Biochemist: The target is a VOC family protein from Rhodobacterales, possibly just one domain of it: MSEAMLEHVNVTVKDPDATAEMLNQLFGWHVRWRGDAKYQGTTLHVGGADSYIAVYSSGGNDPVNFDRYKTPGSMNHIGVVVEDLDAVEAKVKALGFTPHNHGDYEPGKRFYFDDADGIEIEVISYV

The starting minibinder is: NSSARLRALLRIHRQLRSQGITSKKIRALVKRNSDADVRAFLRRAGLSDADIDLIIEAVRRNQR

In silico complex, binder last:
Amino acid sequence: MSEAMLEHVNVTVKDPDATAEMLNQLFGWHVRWRGDAKYQGTTLHVGGADSYIAVYSSGGNDPVNFDRYKTPGSMNHIGVVVEDLDAVEAKVKALGFTPHNHGDYEPGKRFYFDDADGIEIEVISYV
Amino acid sequence: NSSARLRALLRIHRQLRSQGITSKKIRALVKRNSDADVRAFLRRAGLSDADIDLIIEAVRRNQR
Repeated sequence: MSEAMLEHVNVTVKDPDATAEMLNQLFGWHVRWRGDAKYQGTTLHVGGADSYIAVYSSGGNDPVNFDRYKTPGSMNHIGVVVEDLDAVEAKVKALGFTPHNHGDYEPGKRFYFDDADGIEIEVISYV
Repeated sequence: NSSARLRALLRIHRQLRSQGITSKKIRALVKRNSDADVRAFLRRAGLSDADIDLIIEAVRRNQR
């Protein structure tokens, strides 16, 4: 019996190319596809071999107006597993983001950061 | 395939975790014991020599 695979999620950002560059620098992901999207927008598919993030913008710039911890239906964070946690953290800092909420508890080590759009990313290593 | 190494490490992690051997235990084992003793422990846990090479190298890289 095979199980389904989470293939992508879609996020709205101010600048898809900037987000794609961040994801490439941190995780080695690349733009797999780009094209027109809803509301005269643009979507990039940024990922590796098996999964990707769809990175969408319509040109909108409305500020975030919800508390992710109190707003059902909001995206809480995206988790990404990496082999070398310290190396990725150094790159996060070099890109101007601030790592926070470091933890070493079951099942692994992690830290979090917020990207330019306020998307929280958890970076995890199990080794 | 650039993700093949990470998939193997995740499989190894799940295998060890199913036996109650956590990431913290493996890091402590590698830090406190000789290479031979670590390998013997991981063989008893059922890992192949290739998997043992992979996880020891990954753990040591992260302990720099």

Where do they meet?

Structural biologist: Binder helices 1, 2 and 4 face a site where the target's V81, P107, Y126 and V127 offer nonpolar surface, bordered by its acidic D50, E83, D84, D104 and E106. The structures and binding effects we discuss are all computed predictions, not measurements.

Biochemist: Take the starting design as the reference. What does R27H do in binder helix 2?

Structural biologist: The predicted effect is neutral. R27 forms a salt bridge with target D104 and rests against target K109. Histidine instead lies against target V127 and hydrogen-bonds to its backbone, while binder K24 gains a backbone hydrogen bond to target E106. These may offset the lost bridge. The reference stays.

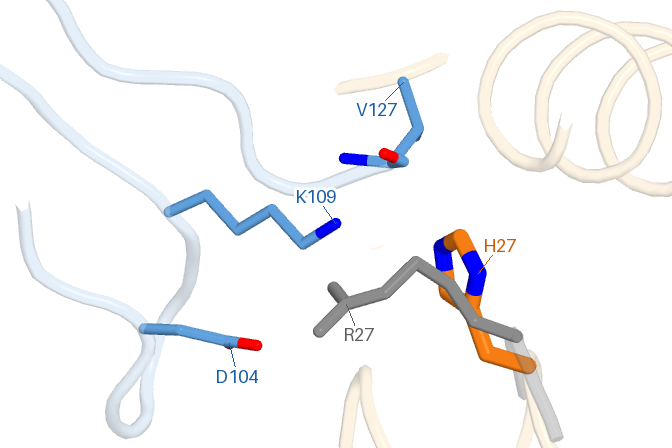
R27H near target D104, K109 and V127, with the old side chain gray, the new one orange and target residues blue. Dashes in these pictures mark polar contacts in a single prediction; the text counts only contacts that most of the models share.

Biochemist: How about N1S at the amino terminus with H13M in helix 1?

Structural biologist: The pair is predicted to be tolerated, without gain, so neither is kept. Position 1 makes no lasting contact. Methionine shifts position 13 from the target's P107 and Y126 to its Y126 and V127. Binder N62 gains a hydrogen bond to the target backbone, but binder S23 loses its bonds to that backbone, so the changes may cancel.

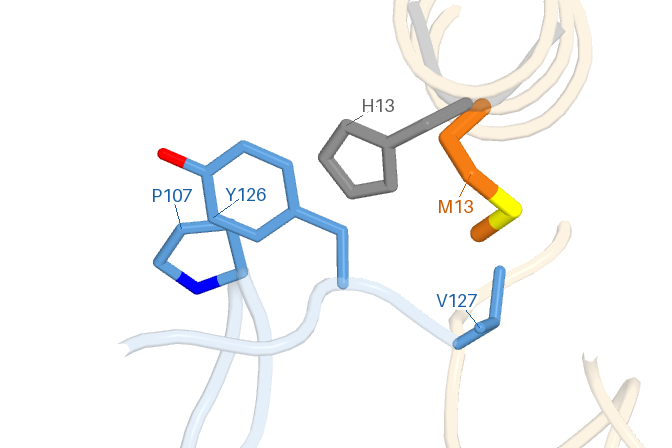
H13M with target P107, Y126 and V127.

Biochemist: And R5Y in helix 1 with K24A in helix 2?

Structural biologist: This candidate is expected to reduce affinity and is dropped. In the reference, R5 forms a salt bridge with target E83, and K24 hydrogen-bonds to the backbone of target D104. Losing positive charges beside an acidic surface could explain it, but the candidate has no reliable placement, and the two substitutions cannot be separated.

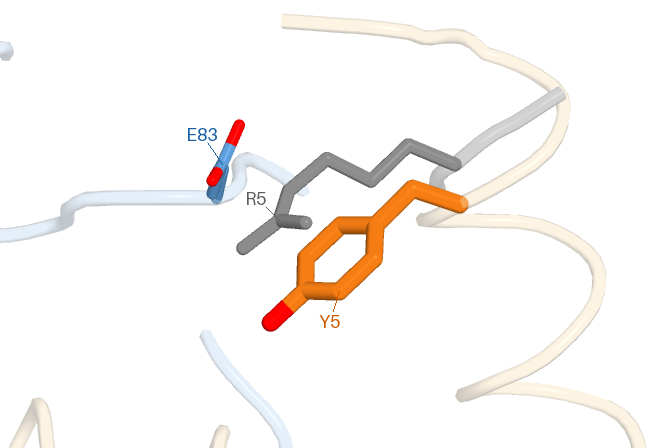
R5Y beside target E83.

Biochemist: What happens with L10V in helix 1?

Structural biologist: It is expected to enhance affinity, and this becomes the reference. Valine touches target V81 and Y126, just as leucine does, while binder K24 and R27 lose some packing. The contacts don't explain the gain, though a shorter hydrophobic side chain may fit this spot more comfortably.

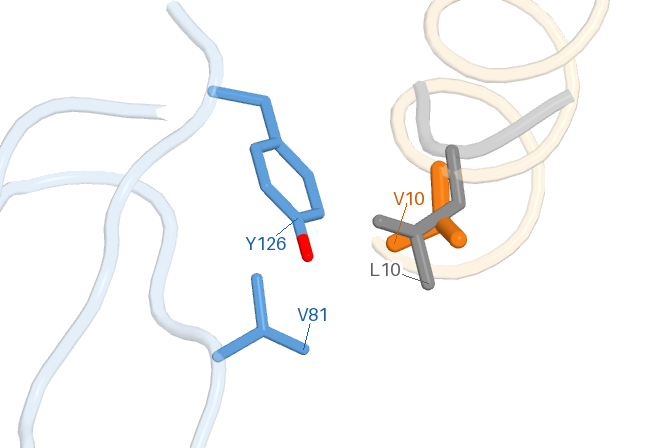
L10V with target V81 and Y126.

Biochemist: Suppose R5Y is paired with I55Y in helix 4.

Structural biologist: That is predicted to be severely damaging, so we keep the reference. Tyrosine cannot reproduce R5's salt bridge to target E83. I55 only grazes target V127, and an aromatic ring there might crowd the interface or the binder's own helices. With no dependable bound structure, either could be responsible.

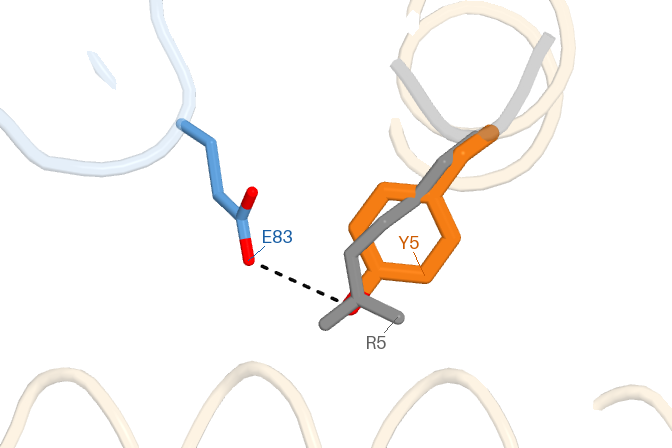
R5Y and its target neighbor E83.

Biochemist: What about H13L with T22W, in the loop before helix 2?

Structural biologist: The predicted effect is strongly negative, and both are discarded. H13 lies against target P107 and Y126, while T22 just brushes target E106. Branched leucine may fit poorly, or tryptophan may be too bulky for the loop, but the candidate's position is too uncertain to tell.

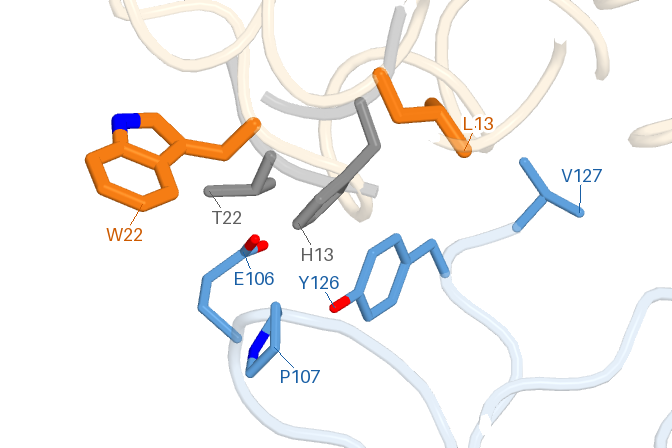
H13L and T22W near target E106, P107, Y126 and V127.

Biochemist: How does H13M fare alongside I55L?

Structural biologist: Together they are predicted to be advantageous, giving a new reference. Flexible, nonpolar methionine again trades target P107 for V127 while keeping Y126. Position 55 still only skims target V127. Binder R14 now hydrogen-bonds to target Y126, and binder S23 switches from Y126 to E106, although binder R17 loses its salt bridge to E106. H13M brings no predicted gain in the earlier pairing, so the benefit may depend on L55 or V10.

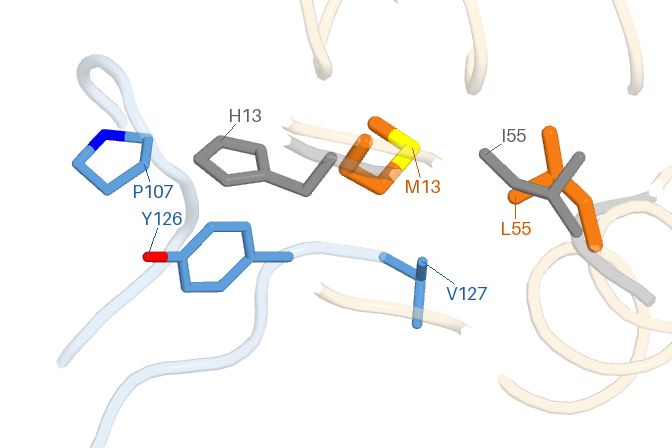
H13M and I55L with target P107, Y126 and V127.

Biochemist: And S18G in helix 1?

Structural biologist: Affinity is expected to stay about the same, as does the reference. Neither residue holds a contact with the target. Glycine generally weakens helices, but no cost is apparent here.

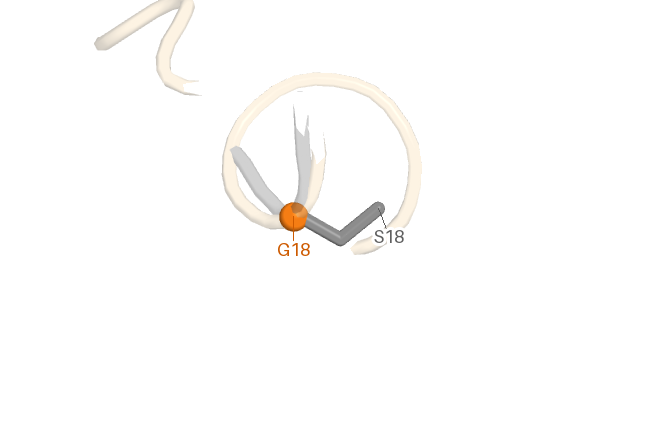
S18G, with no target residue close enough to draw.

Biochemist: What if K24E reverses a charge in helix 2?

Structural biologist: The predicted effect is negative, so lysine stays. K24 lies against target D104 and hydrogen-bonds to its backbone, whereas glutamate gives that up and merely grazes target E106. Binder R17 regains its bridge to E106, apparently without compensating. The lost contact probably matters, perhaps along with repulsion from these acidic residues.

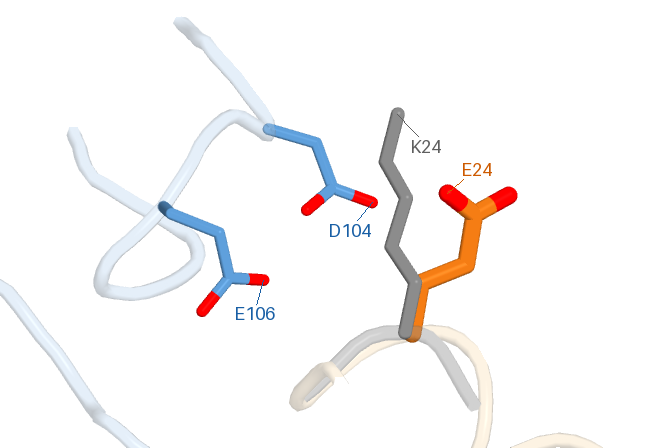
K24E near target D104 and E106.

Biochemist: How do R5N and R27N behave together?

Structural biologist: They are expected to reduce affinity sharply and are not kept. Short, neutral asparagine cannot reproduce the salt bridges to target E83 and D104, and no convincing bound arrangement emerges. Since R27H is predicted to be tolerated, I suspect position 5 or the combined loss.

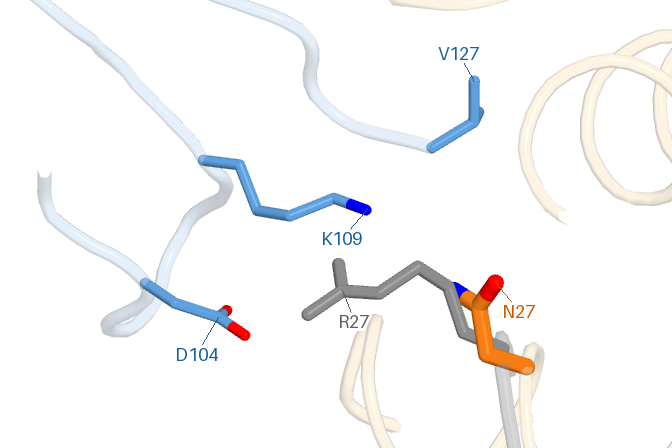
R27N with target D104, K109 and V127.

Biochemist: What does L6V do in helix 1?

Structural biologist: It is predicted to be damaging, and leucine remains. Both side chains touch target V81, V82 and E83, but with valine, binder R5 loses its packing against E83. Binder R61 and N62 pick up contacts with target D84 and L85. Leucine's longer reach may fill this spot better.

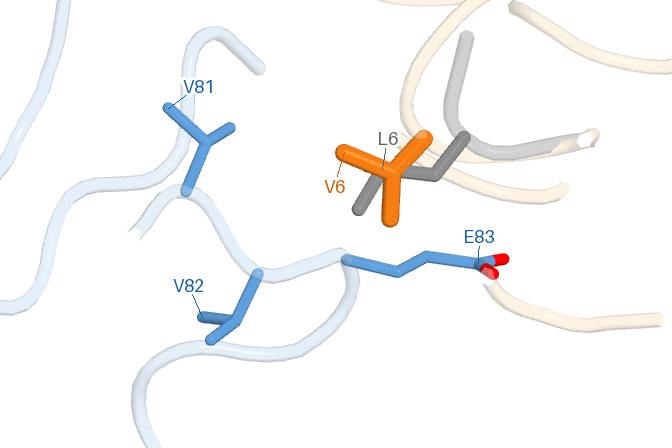
L6V against target V81, V82 and E83.

Biochemist: Consider two loop substitutions, S34T and R64Q.

Structural biologist: The predicted effect is negligible, and neither carries forward. Neither position holds on to the target before or after, since R64's initial salt bridge to target D84 is already absent from the reference. Binder R17 recovers its bridge to target E106 with no evident benefit.

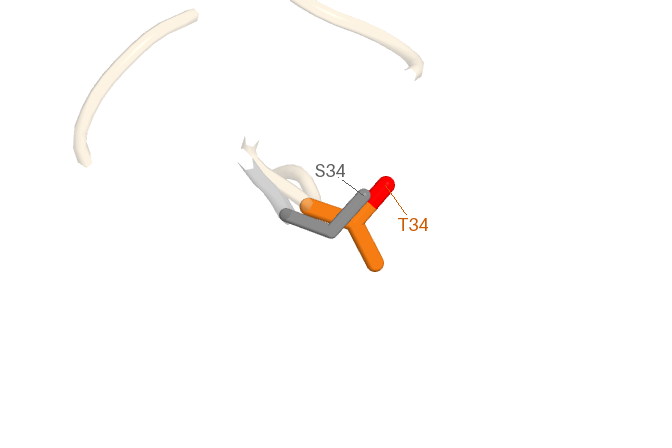
S34T, with no target residue within drawing range.

Biochemist: And A28E in helix 2 with R44S in helix 3?

Structural biologist: These are predicted to be tolerated but no better, leaving the reference unchanged. Both make the binder more negative, yet neither position engages the target. That suggests the location of a charge matters more than the total.

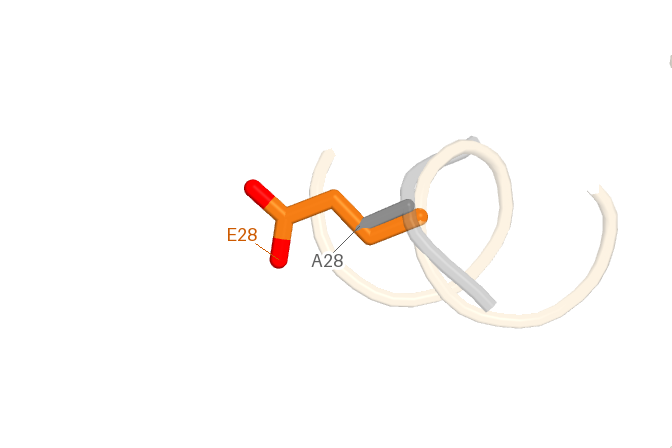
A28E, with no target residue near enough to show.

Biochemist: What comes of S23P in helix 2 with R61K in helix 4?

Structural biologist: Affinity is expected to fall, so the pair is set aside. S23 hydrogen-bonds to target E106 and the backbone of target P107. Proline, lacking both a hydroxyl and a backbone NH, simply rests against target Y126. Binder R14, T22 and K24 lose contacts too, though R17 regains its bridge. Position 61 hardly reaches target E83 either way, making proline the likelier cause.

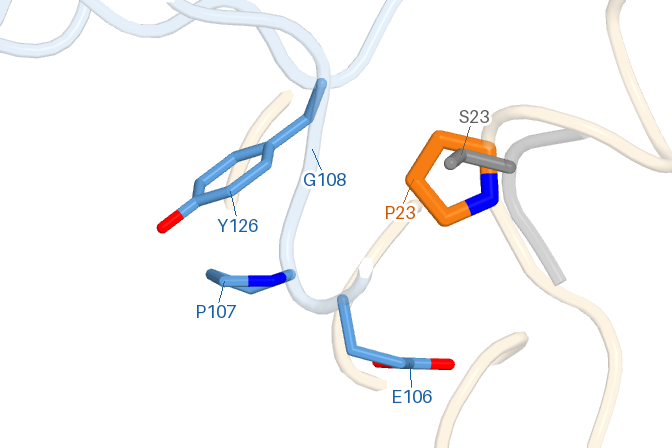
S23P with target E106, P107, G108 and Y126.

Biochemist: What about R5E with R27E?

Structural biologist: The predicted effect is strongly negative, and both arginines stay. Their salt-bridge partners, target E83 and D104, would now face negative charges. Repulsion is a plausible reason, although the candidate has no trustworthy docked structure in which to see it.

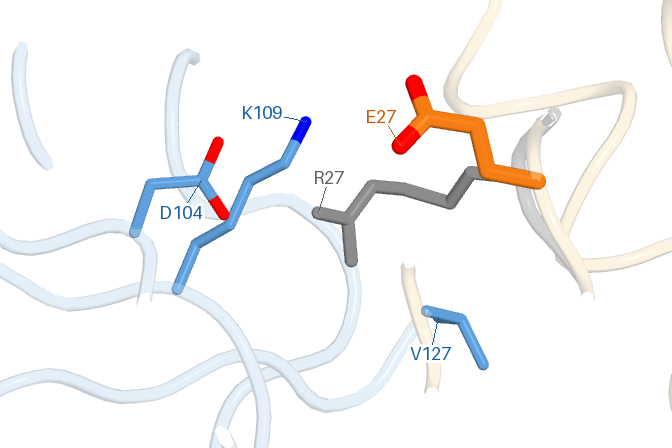
R27E near target D104, K109 and V127.

Biochemist: How do D49E and E57D fare in helix 4?

Structural biologist: They are expected to enhance affinity, and the reference now includes both. E57 sits close to the like-charged target E83, and the shorter aspartate withdraws from it. Position 49 stays clear of the target. Binder S23 and N62 gain hydrogen bonds to the backbones of target Y126 and V127, respectively, while S23 loses its side-chain bond to target E106. Reduced repulsion may help, but neither substitution is tested alone.

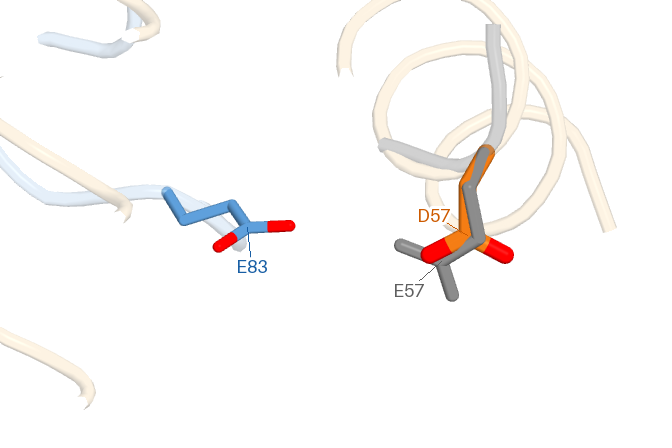
E57D beside target E83.

Biochemist: And R32N in helix 2?

Structural biologist: It is predicted to make little difference and is not adopted. Neither side chain has a persistent target contact. Binder N62 loses its hydrogen bond to the backbone of target V127, which suggests that bond is dispensable.

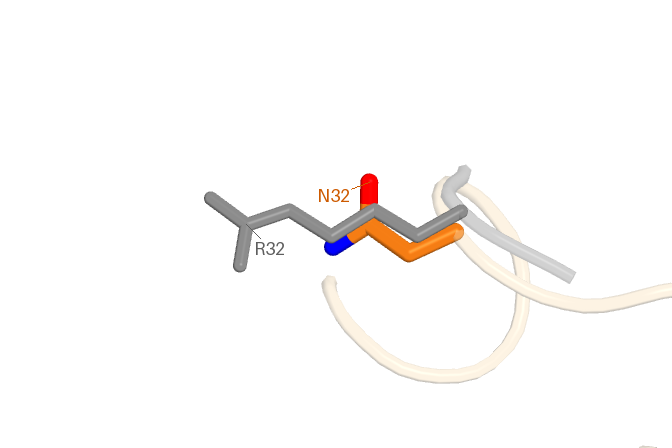
R32N, with no target residue close enough to appear.

Biochemist: What does L6K do in helix 1?

Structural biologist: It is predicted to be highly damaging, so L6 stays. Leucine nestles against target V81, V82 and E83, while the lysine candidate finds no reliable position. Although E83 is acidic, this spot probably needs nonpolar bulk, and burying a charge against valines would be costly.

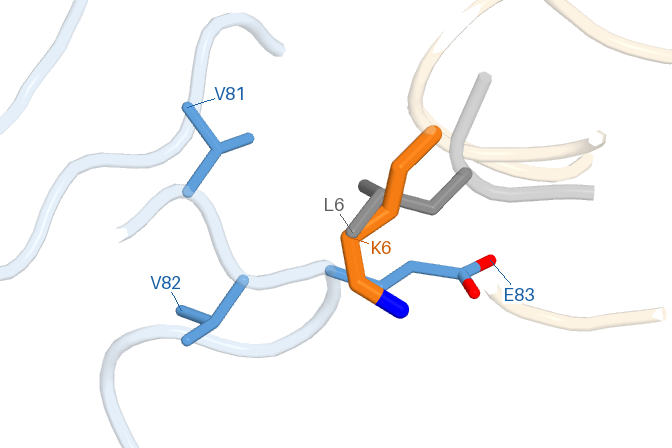
L6K with target V81, V82 and E83.

Biochemist: Which design comes out best overall?

Structural biologist: The one carrying L10V, H13M, D49E, I55L and E57D. Its interface is confidently modelled, and its predicted affinity is far better than the starting design's. Its sequence is: NSSARLRALVRIMRQLRSQGITSKKIRALVKRNSDADVRAFLRRAGLSEADIDLLIDAVRRNQR

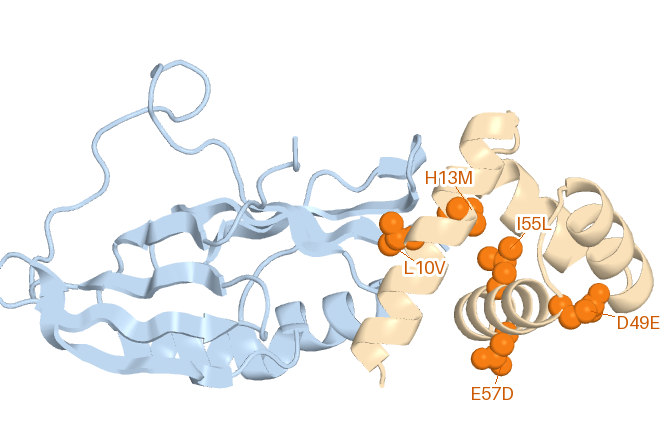
The final complex, with the target pale blue, the binder pale orange and side chains that differ from the start as orange spheres.

Biochemist: So what does this target want from a binder?

Structural biologist: The predictions favor well-fitted hydrophobic side chains surrounded by positive and polar ones. Binder position 6 prefers leucine against target V81 and V82, while position 10 prefers the smaller valine beside target Y126. Binder M13, in the company of L55, covers target Y126 and V127, and binder V59 also meets V127.

Around them, binder R5, R7 and R27 pair with target E83, D50 and D104. Every candidate replacing R5 fares worse, though always with another substitution, whereas position 27 accepts histidine. The predictions also favor lysine over glutamate at binder position 24, and probably a hydrogen-bonding serine at 23.

They argue against shortening or charging L6, and against putting acidic side chains close to the target's own. Proline at binder position 23 and large aromatics at 22 or 55 are also best avoided, though that evidence comes only from paired substitutions.